A nanobody against a Cystobacterineae acyl carrier protein

Target, the acyl carrier protein: MNRDALKKTVLDALSTVAPELAPSTLRPDEPLREQLDIDSFDFLQCIVEVDRVLGVSIPEEDYGRLATLDGFVDYLARRLAAPGTQSSLPTQESGR

Starting nanobody: EVQLVESGGGLVQAGGSLRLSCVASGITLSSHRVAWYRQPPGNERDWVATIKRRRTYYADSVKGRFTVSRDNAKNTLYLQMNSLEPEDTATYYCWDIRSRIWGQGTLVTVSS

Structure prediction before any mutation:
């Protein structure tokens, strides 16, 4: 998935909590929460929507890396490129 | 239990005005972000306006004709609709962004 498609996915998720979002006015290197006047709960909803669309489960310790549009997109690009990021692999036990 | 109840819809001639109400229970509207949406017949829900802490936002199609206001004592959000046009015909919904709760909607029909 290319960077522009990831960016679109994040912007779509942000629109669910900020329907007034005009993407052309969003500065990609500045904090999303201040630019969109959303709280931490709204931001969590955005993370959940991204997981639903991309299958990327983001652990809470990584939330700080998602503060800007660029940071969010960069994070997703790294998660989707890293070995073993597939969310559909079952856990298997020996002898079963 | 969170509930939003819209009212004030009806039949109005083009050029007329209506005021819609959204009465909330189970939440305090002064601390919540609420949006008005509308669903024209046979179409998807469209965003109309959002009220946040101290700012109000409007879709371009309604800017200058619609005004959102809040009465905190009555826990009620209002949508004042002026200069109505037939394309404003829709079921109007209020939506609490945080709880993701919709109201049941109120039908506005604008006749030419």
């Amino acid at each position: 998935m290319n960077r522009d498609a990831l960016k679109k996915t994040v912007l779509d998720a942000l629109s669910t909590v900020a329907p007034e979002l005009a993407p052309s006015t969003l500065r990609p290197d500045e904090p999303l929460r201040e630019q969109l006047d959303i709280d931490s709960f709204d931001f969590l909803q955005c993370i959940v929507e991204v997981d639903r669309v991309l299958g990327v489960s983001i652990p809470e310790e990584d939330y700080g890396r998602l503060a800007t549009l660029d940071g969010f997109v960069d994070y997703l690009a790294r998660r989707l490129a890293a070995p073993g990021t597939q969310s559909s692999l079952p856990t298997q036990e020996s002898g079963r | 239990e969170v509930q939003l109840v819209e009212s004030g819809g009806g039949l109005v001639q083009a050029g007329g005005s209506l005021r819609l109400s959204c009465v909330a229970s189970g939440i305090t509207l002064s601390s919540h972000r609420v949006a008005w949406y509308r669903q024209p017949p046979g179409n998807e829900r469209d965003w109309v306006a959002t009220i946040k802490r101290r700012r109000t936002y409007y879709a371009d199609s309604v800017k200058g004709r619609f005004t959102v206001s809040r009465d905190n004592a009555k826990n009620t959000l209002y949508l004042q609709m002026n200069s109505l046009e037939p394309e404003d015909t829709a079921t109007y919904y209020c939506w609490d962004i945080r709880s993701r709760i919709w109201g049941q909607g109120t039908l506005v029909t604008v006749s030419s």

The site on the target combined acidic residues (Glu20, Asp37, Asp39, Asp42) with nonpolar ones (Val17, Ala18, Pro19, Leu36, Phe41), spread over helices and loops. The starting binder met it with Arg33 in CDR1, Trp47 in the framework, Lys52 and Tyr57 in CDR2, and Ile97 and Arg98 in CDR3. Numbering is sequential along each chain, not by an antibody scheme.

All structures and shifts in binding were computed, and none was checked by experiment. Each mutant was built on the baseline, the best design up to that point, and compared with it.

1. R33V/R100Q weakened predicted binding. Binder Arg33 had formed salt bridges with target Asp39 and Asp42, while binder Arg100 only grazed target Gln45. The mutant could not be placed reliably, perhaps because valine lacks the reach and charge to engage those carboxylates.

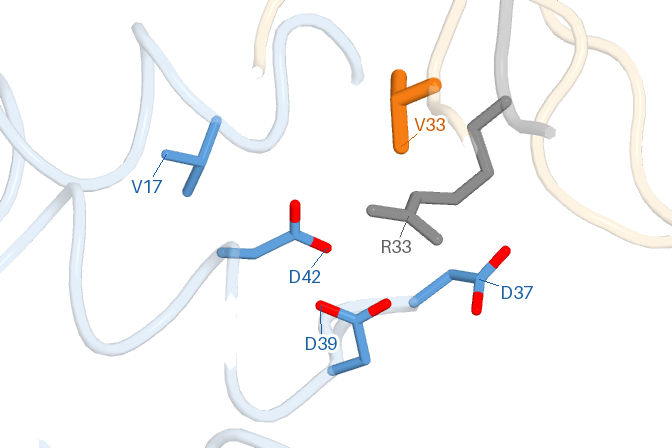
R33V near target Val17, Asp37, Asp39 and Asp42, with the old side chain gray, the new one orange and the target blue. Only one of the repeated predictions is pictured each time, with dashes for its possible hydrogen bonds; a bond that most other predictions lack is treated as absent in the text.

2. R54E/I97V was favored by the calculation and became the baseline. Binder position 54, in CDR2, made no lasting contact either way, and Val97 lay against target Val17 and Pro19 as isoleucine had. Binder Arg33 traded its bridge to target Asp42 for contact with Ala18 and hydrogen bonds to the Leu36 and Asp37 backbone, while binder Lys52 let go of target Glu20 and Leu36. The smaller valine may have allowed this resettling, but neither mutation was tested alone.

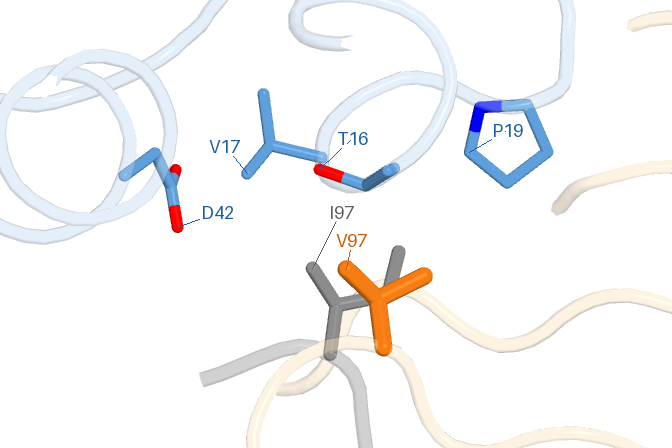
I97V near target Thr16, Val17, Pro19 and Asp42.

3. With R33F/R98N, predicted affinity fell sharply. In the new baseline, binder Arg33 bridged to target Glu20 and hydrogen-bonded to the backbone of Val17, Leu36 and Asp37. Binder Arg98 paired with target Asp39 and Asp42 and rested on Phe41. Both charges were gone in the mutant, which had no dependable pose.

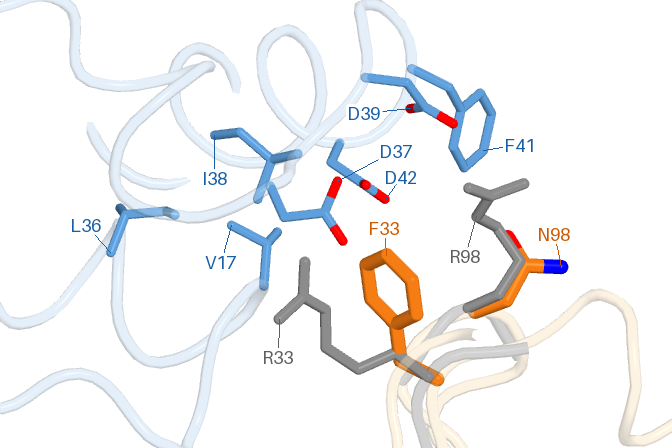
R33F/R98N overlaid on the baseline pose, near target Val17, Asp37, Asp39 and Phe41.

4. R53N/Y57T left predicted binding about unchanged, and the baseline stood. Binder position 53, in CDR2, lost only a glancing contact with target Asp37. Thr57 still leaned on target Glu20, suggesting that this contact did not require a ring.

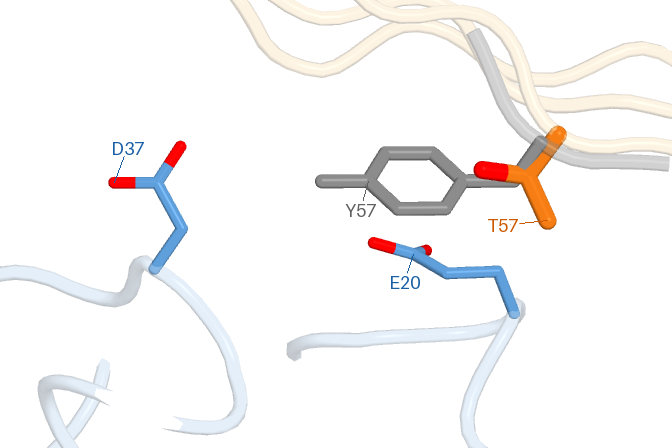
Y57T beside target Glu20 and Asp37.

5. R33L/R55L was strongly disfavored by the calculation, and its placement was uncertain. Binder Arg55, in CDR2, had no persistent contact, so losing Arg33 was the likelier cause. A leucine side chain cannot donate hydrogen bonds to the target backbone or pair with its Glu20.

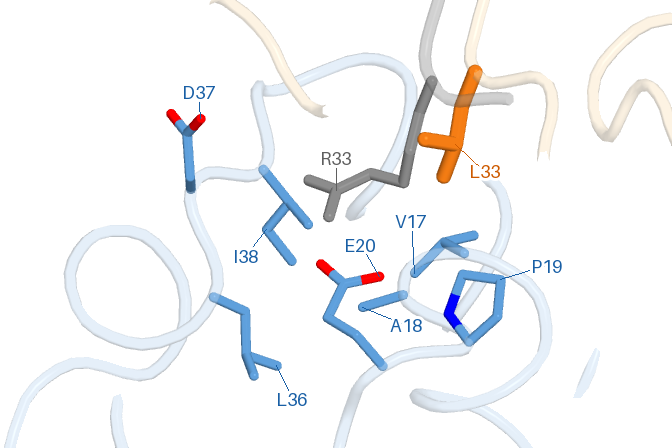
R33L overlaid on the baseline pose, near target Val17, Glu20, Leu36 and Asp37.

6. T50L/Y57K made predicted binding much weaker. Both binder residues had touched target Glu20, with Thr50 of CDR2 also hydrogen-bonding to it. No reliable complex emerged. Leucine removed a hydroxyl and added bulk beside a carboxylate, a plausible penalty, though the lysine may have contributed.

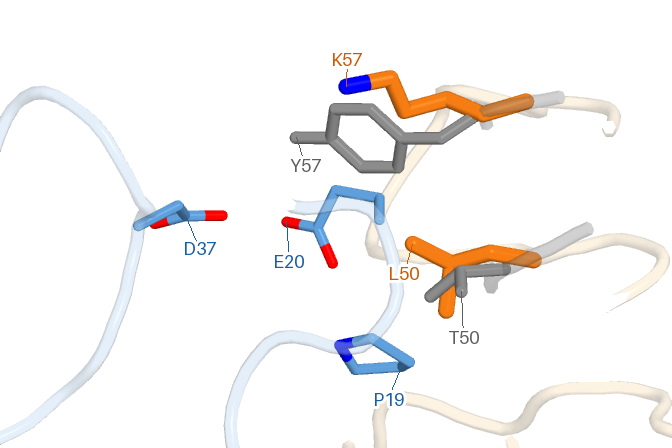
T50L/Y57K near target Pro19, Glu20 and Asp37.

7. Predicted affinity decreased with Y57W/R98F. Binder Trp57 covered target Asp37 as well as Glu20, and Phe98 kept the contact with target Phe41 but lost the bridges to Asp39 and Asp42. Binder Arg33 and Lys52 picked up those acids, with Arg33 releasing the target Leu36 backbone. The new contacts apparently did not repay the losses.

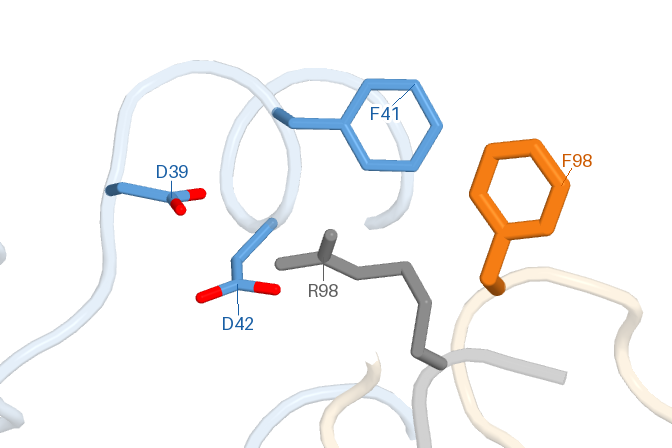
R98F beside target Asp39, Phe41 and Asp42.

8. For T50S/R53M, predicted binding was weaker. Binder Ser50 kept the hydrogen bond to target Glu20 but not the packing, and Met53 gave up the faint contact with target Asp37. Binder Arg98 also lost target Asp39 as the other basic residues shifted. Since the earlier mutant lacking Arg53 had held level, threonine's methyl group may have mattered.

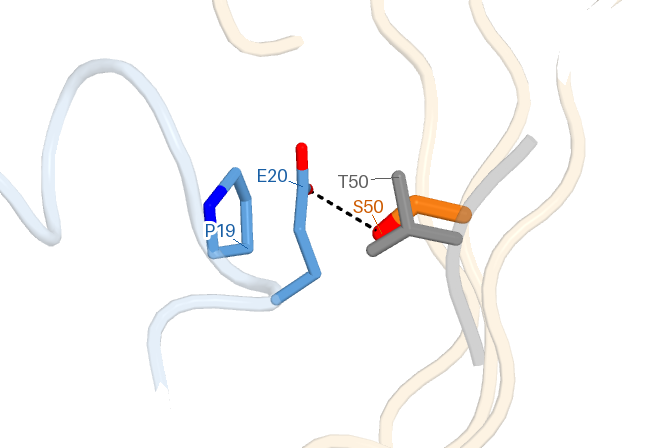
T50S beside target Pro19 and Glu20.

9. K52R/R98F was disfavored by the calculation. Binder Lys52 had lain against target Asp37 and hydrogen-bonded to its backbone, and Arg98 had held target Asp39 and Asp42. The mutant had no trustworthy pose, so the contacts could not show whether the bulkier Arg52 added to the likely cost of losing Arg98.

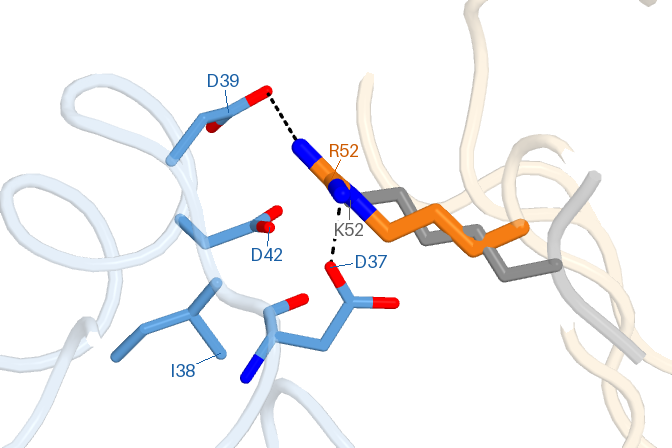
K52R near target Asp37, Ile38, Asp39 and Asp42.

10. Y57N/R100T brought a large decrease in predicted affinity and left the pose unresolved. Binder Tyr57 had packed against target Glu20, while Arg100 merely brushed target Gln45. These modest contacts did not explain so large a drop, especially as the small Thr57 had been tolerated.

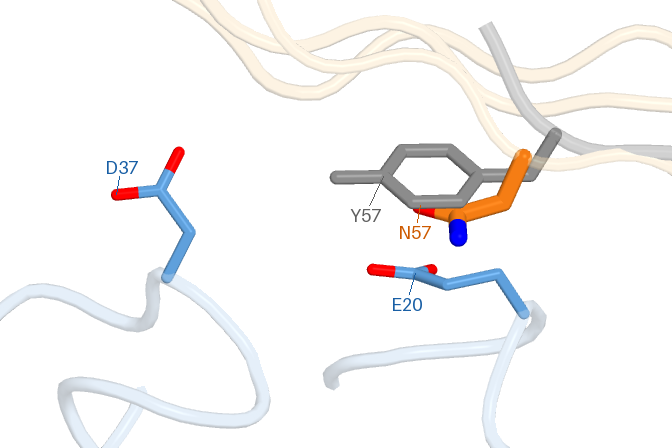
Y57N beside target Glu20 and Asp37.

11. Predicted binding was far weaker for R33T/R55Y, with no convincing placement. Binder position 55 had offered no regular contact to lose. Threonine at binder position 33 could donate a hydrogen bond, but was probably too short to reach arginine's partners on the target backbone.

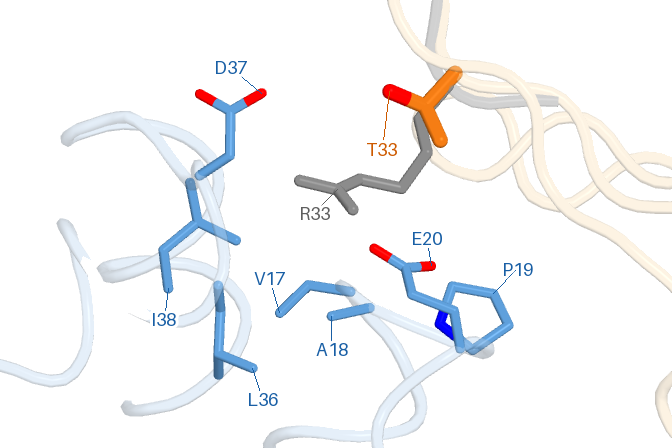
R33T overlaid on the baseline pose, near target Val17, Glu20, Leu36 and Asp37.

12. With R33S/R100H, predicted affinity dropped steeply and the pose was again uncertain. The binder gave up the Arg33 network and the marginal contact of Arg100 with target Gln45. Nonpolar, aromatic and small polar replacements for Arg33 had now all been disfavored, pointing to arginine's length and charge, although each came with a second mutation.

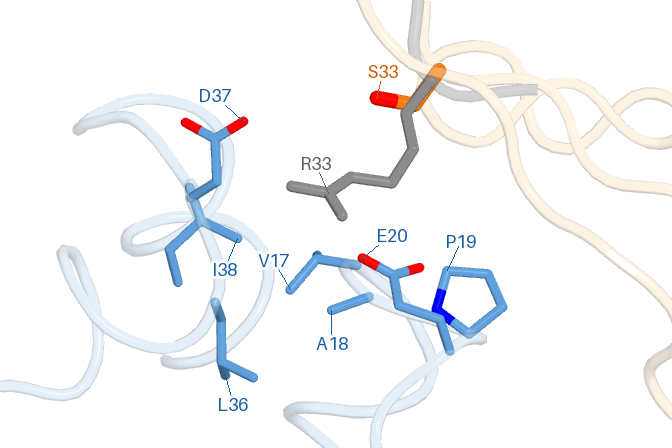
R33S overlaid on the baseline pose, near target Val17, Glu20, Leu36 and Asp37.

13. R53H/R98L lowered predicted affinity. Binder His53 made no lasting contact. Leu98, like phenylalanine before it, retained target Phe41 but could not pair with Asp39 or Asp42. Binder Lys52 and Arg33 took over those acids, while Arg33 lost target Ala18 and Leu36. Nonpolar contact alone seemed insufficient at position 98.

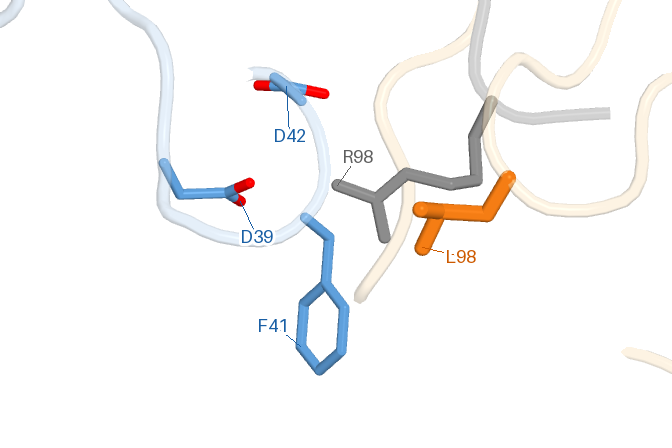
R98L beside target Asp39, Phe41 and Asp42.

14. Predicted affinity rose with L29I/Y57F, which became the baseline. Binder position 29, in CDR1, had no regular target contact before or after. Phe57 rested on target Glu20 as tyrosine had, suggesting that the hydroxyl was dispensable, and binder Lys52 gained a salt bridge to target Asp37. That bridge may have helped, but the gain could not be assigned to either mutation.

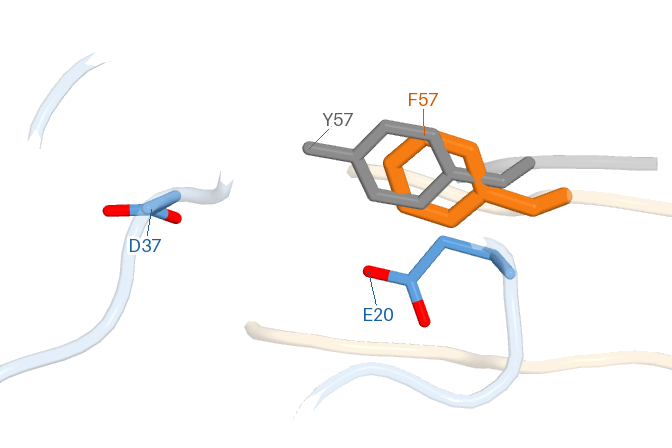
Y57F beside target Glu20 and Asp37.

15. The calculation heavily disfavored F57N/R100G and gave it no reliable pose. The binder lost the ring against target Glu20 and the light contacts of Arg100 with target Thr16 and Gln45. As in mutant 10, Asn57 came with the loss of a positive charge facing an acidic target, so either mutation could have been responsible.

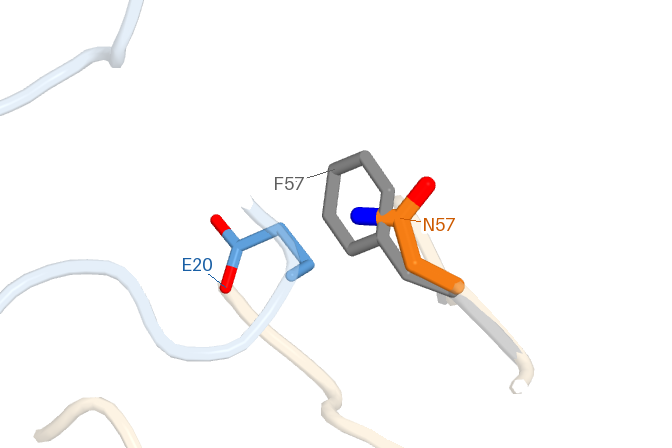
F57N overlaid on the baseline pose, beside target Glu20.

16. T28I/W95M gave stronger predicted binding and was carried forward as the baseline. Neither binder position, 28 in CDR1 or 95 in CDR3, touched the target consistently before or after. The contacts did not explain the gain, though an indirect effect on loop shape was possible.

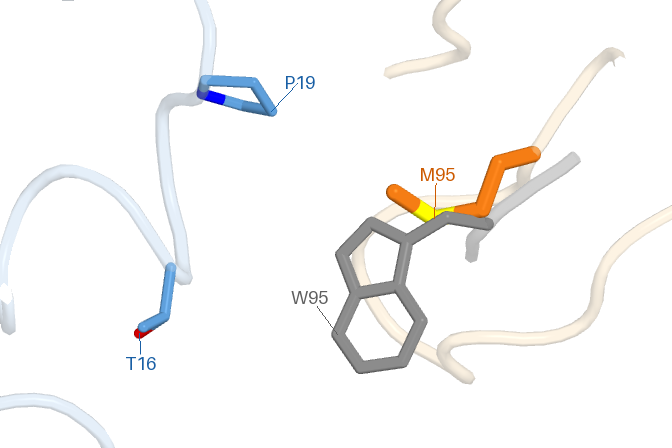
W95M with target Thr16 and Pro19.

17. S30E/S31L made little difference to predicted affinity and was not kept. These binder CDR1 positions lacked persistent target contacts with either set of side chains, which probably explained their tolerance.

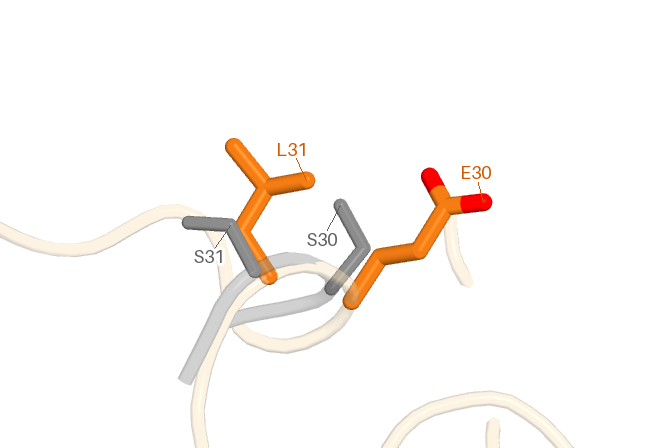
S30E/S31L, with no target residue close enough to be drawn.

The best design was mutant 16, carrying T28I/L29I/R54E/Y57F/W95M/I97V. Its predicted binding was far stronger than that of the start, and its modelled interface was of moderate confidence.

Final sequence: EVQLVESGGGLVQAGGSLRLSCVASGIIISSHRVAWYRQPPGNERDWVATIKRERTFYADSVKGRFTVSRDNAKNTLYLQMNSLEPEDTATYYCMDVRSRIWGQGTLVTVSS

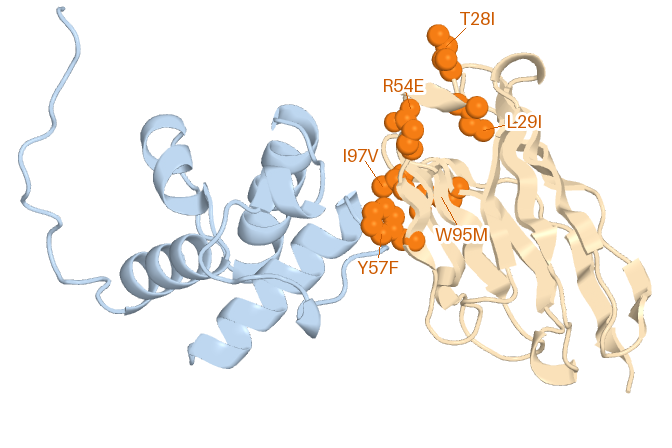
The final complex, with the target pale blue, the binder pale orange and side chains that differ from the start as orange spheres.

The predictions favored a binder that met this target's acids with long, basic side chains. Binder Arg33 was central, pairing with target Glu20 and bonding to the backbone of Val17, Leu36 and Asp37. Binder Arg98 bridged target Asp39 and Asp42 while resting on Phe41. In the final model, binder Lys52, Arg53 and Arg55 all paired with target Asp37, and binder Arg100 hydrogen-bonded to target Thr16.

Around these charges, the predictions favored close packing: binder Val97 on target Val17 and Pro19, Trp47 (never varied) on Pro19 and Glu20, and Thr50 and Phe57 on Glu20, with Thr50 supplying a hydroxyl. They argued against replacing binder Arg33 or Arg98 and, less clearly, against changing Thr50, Lys52 or Arg100 or placing asparagine or lysine at 57. Because every mutant carried two mutations, these preferences remained inferences.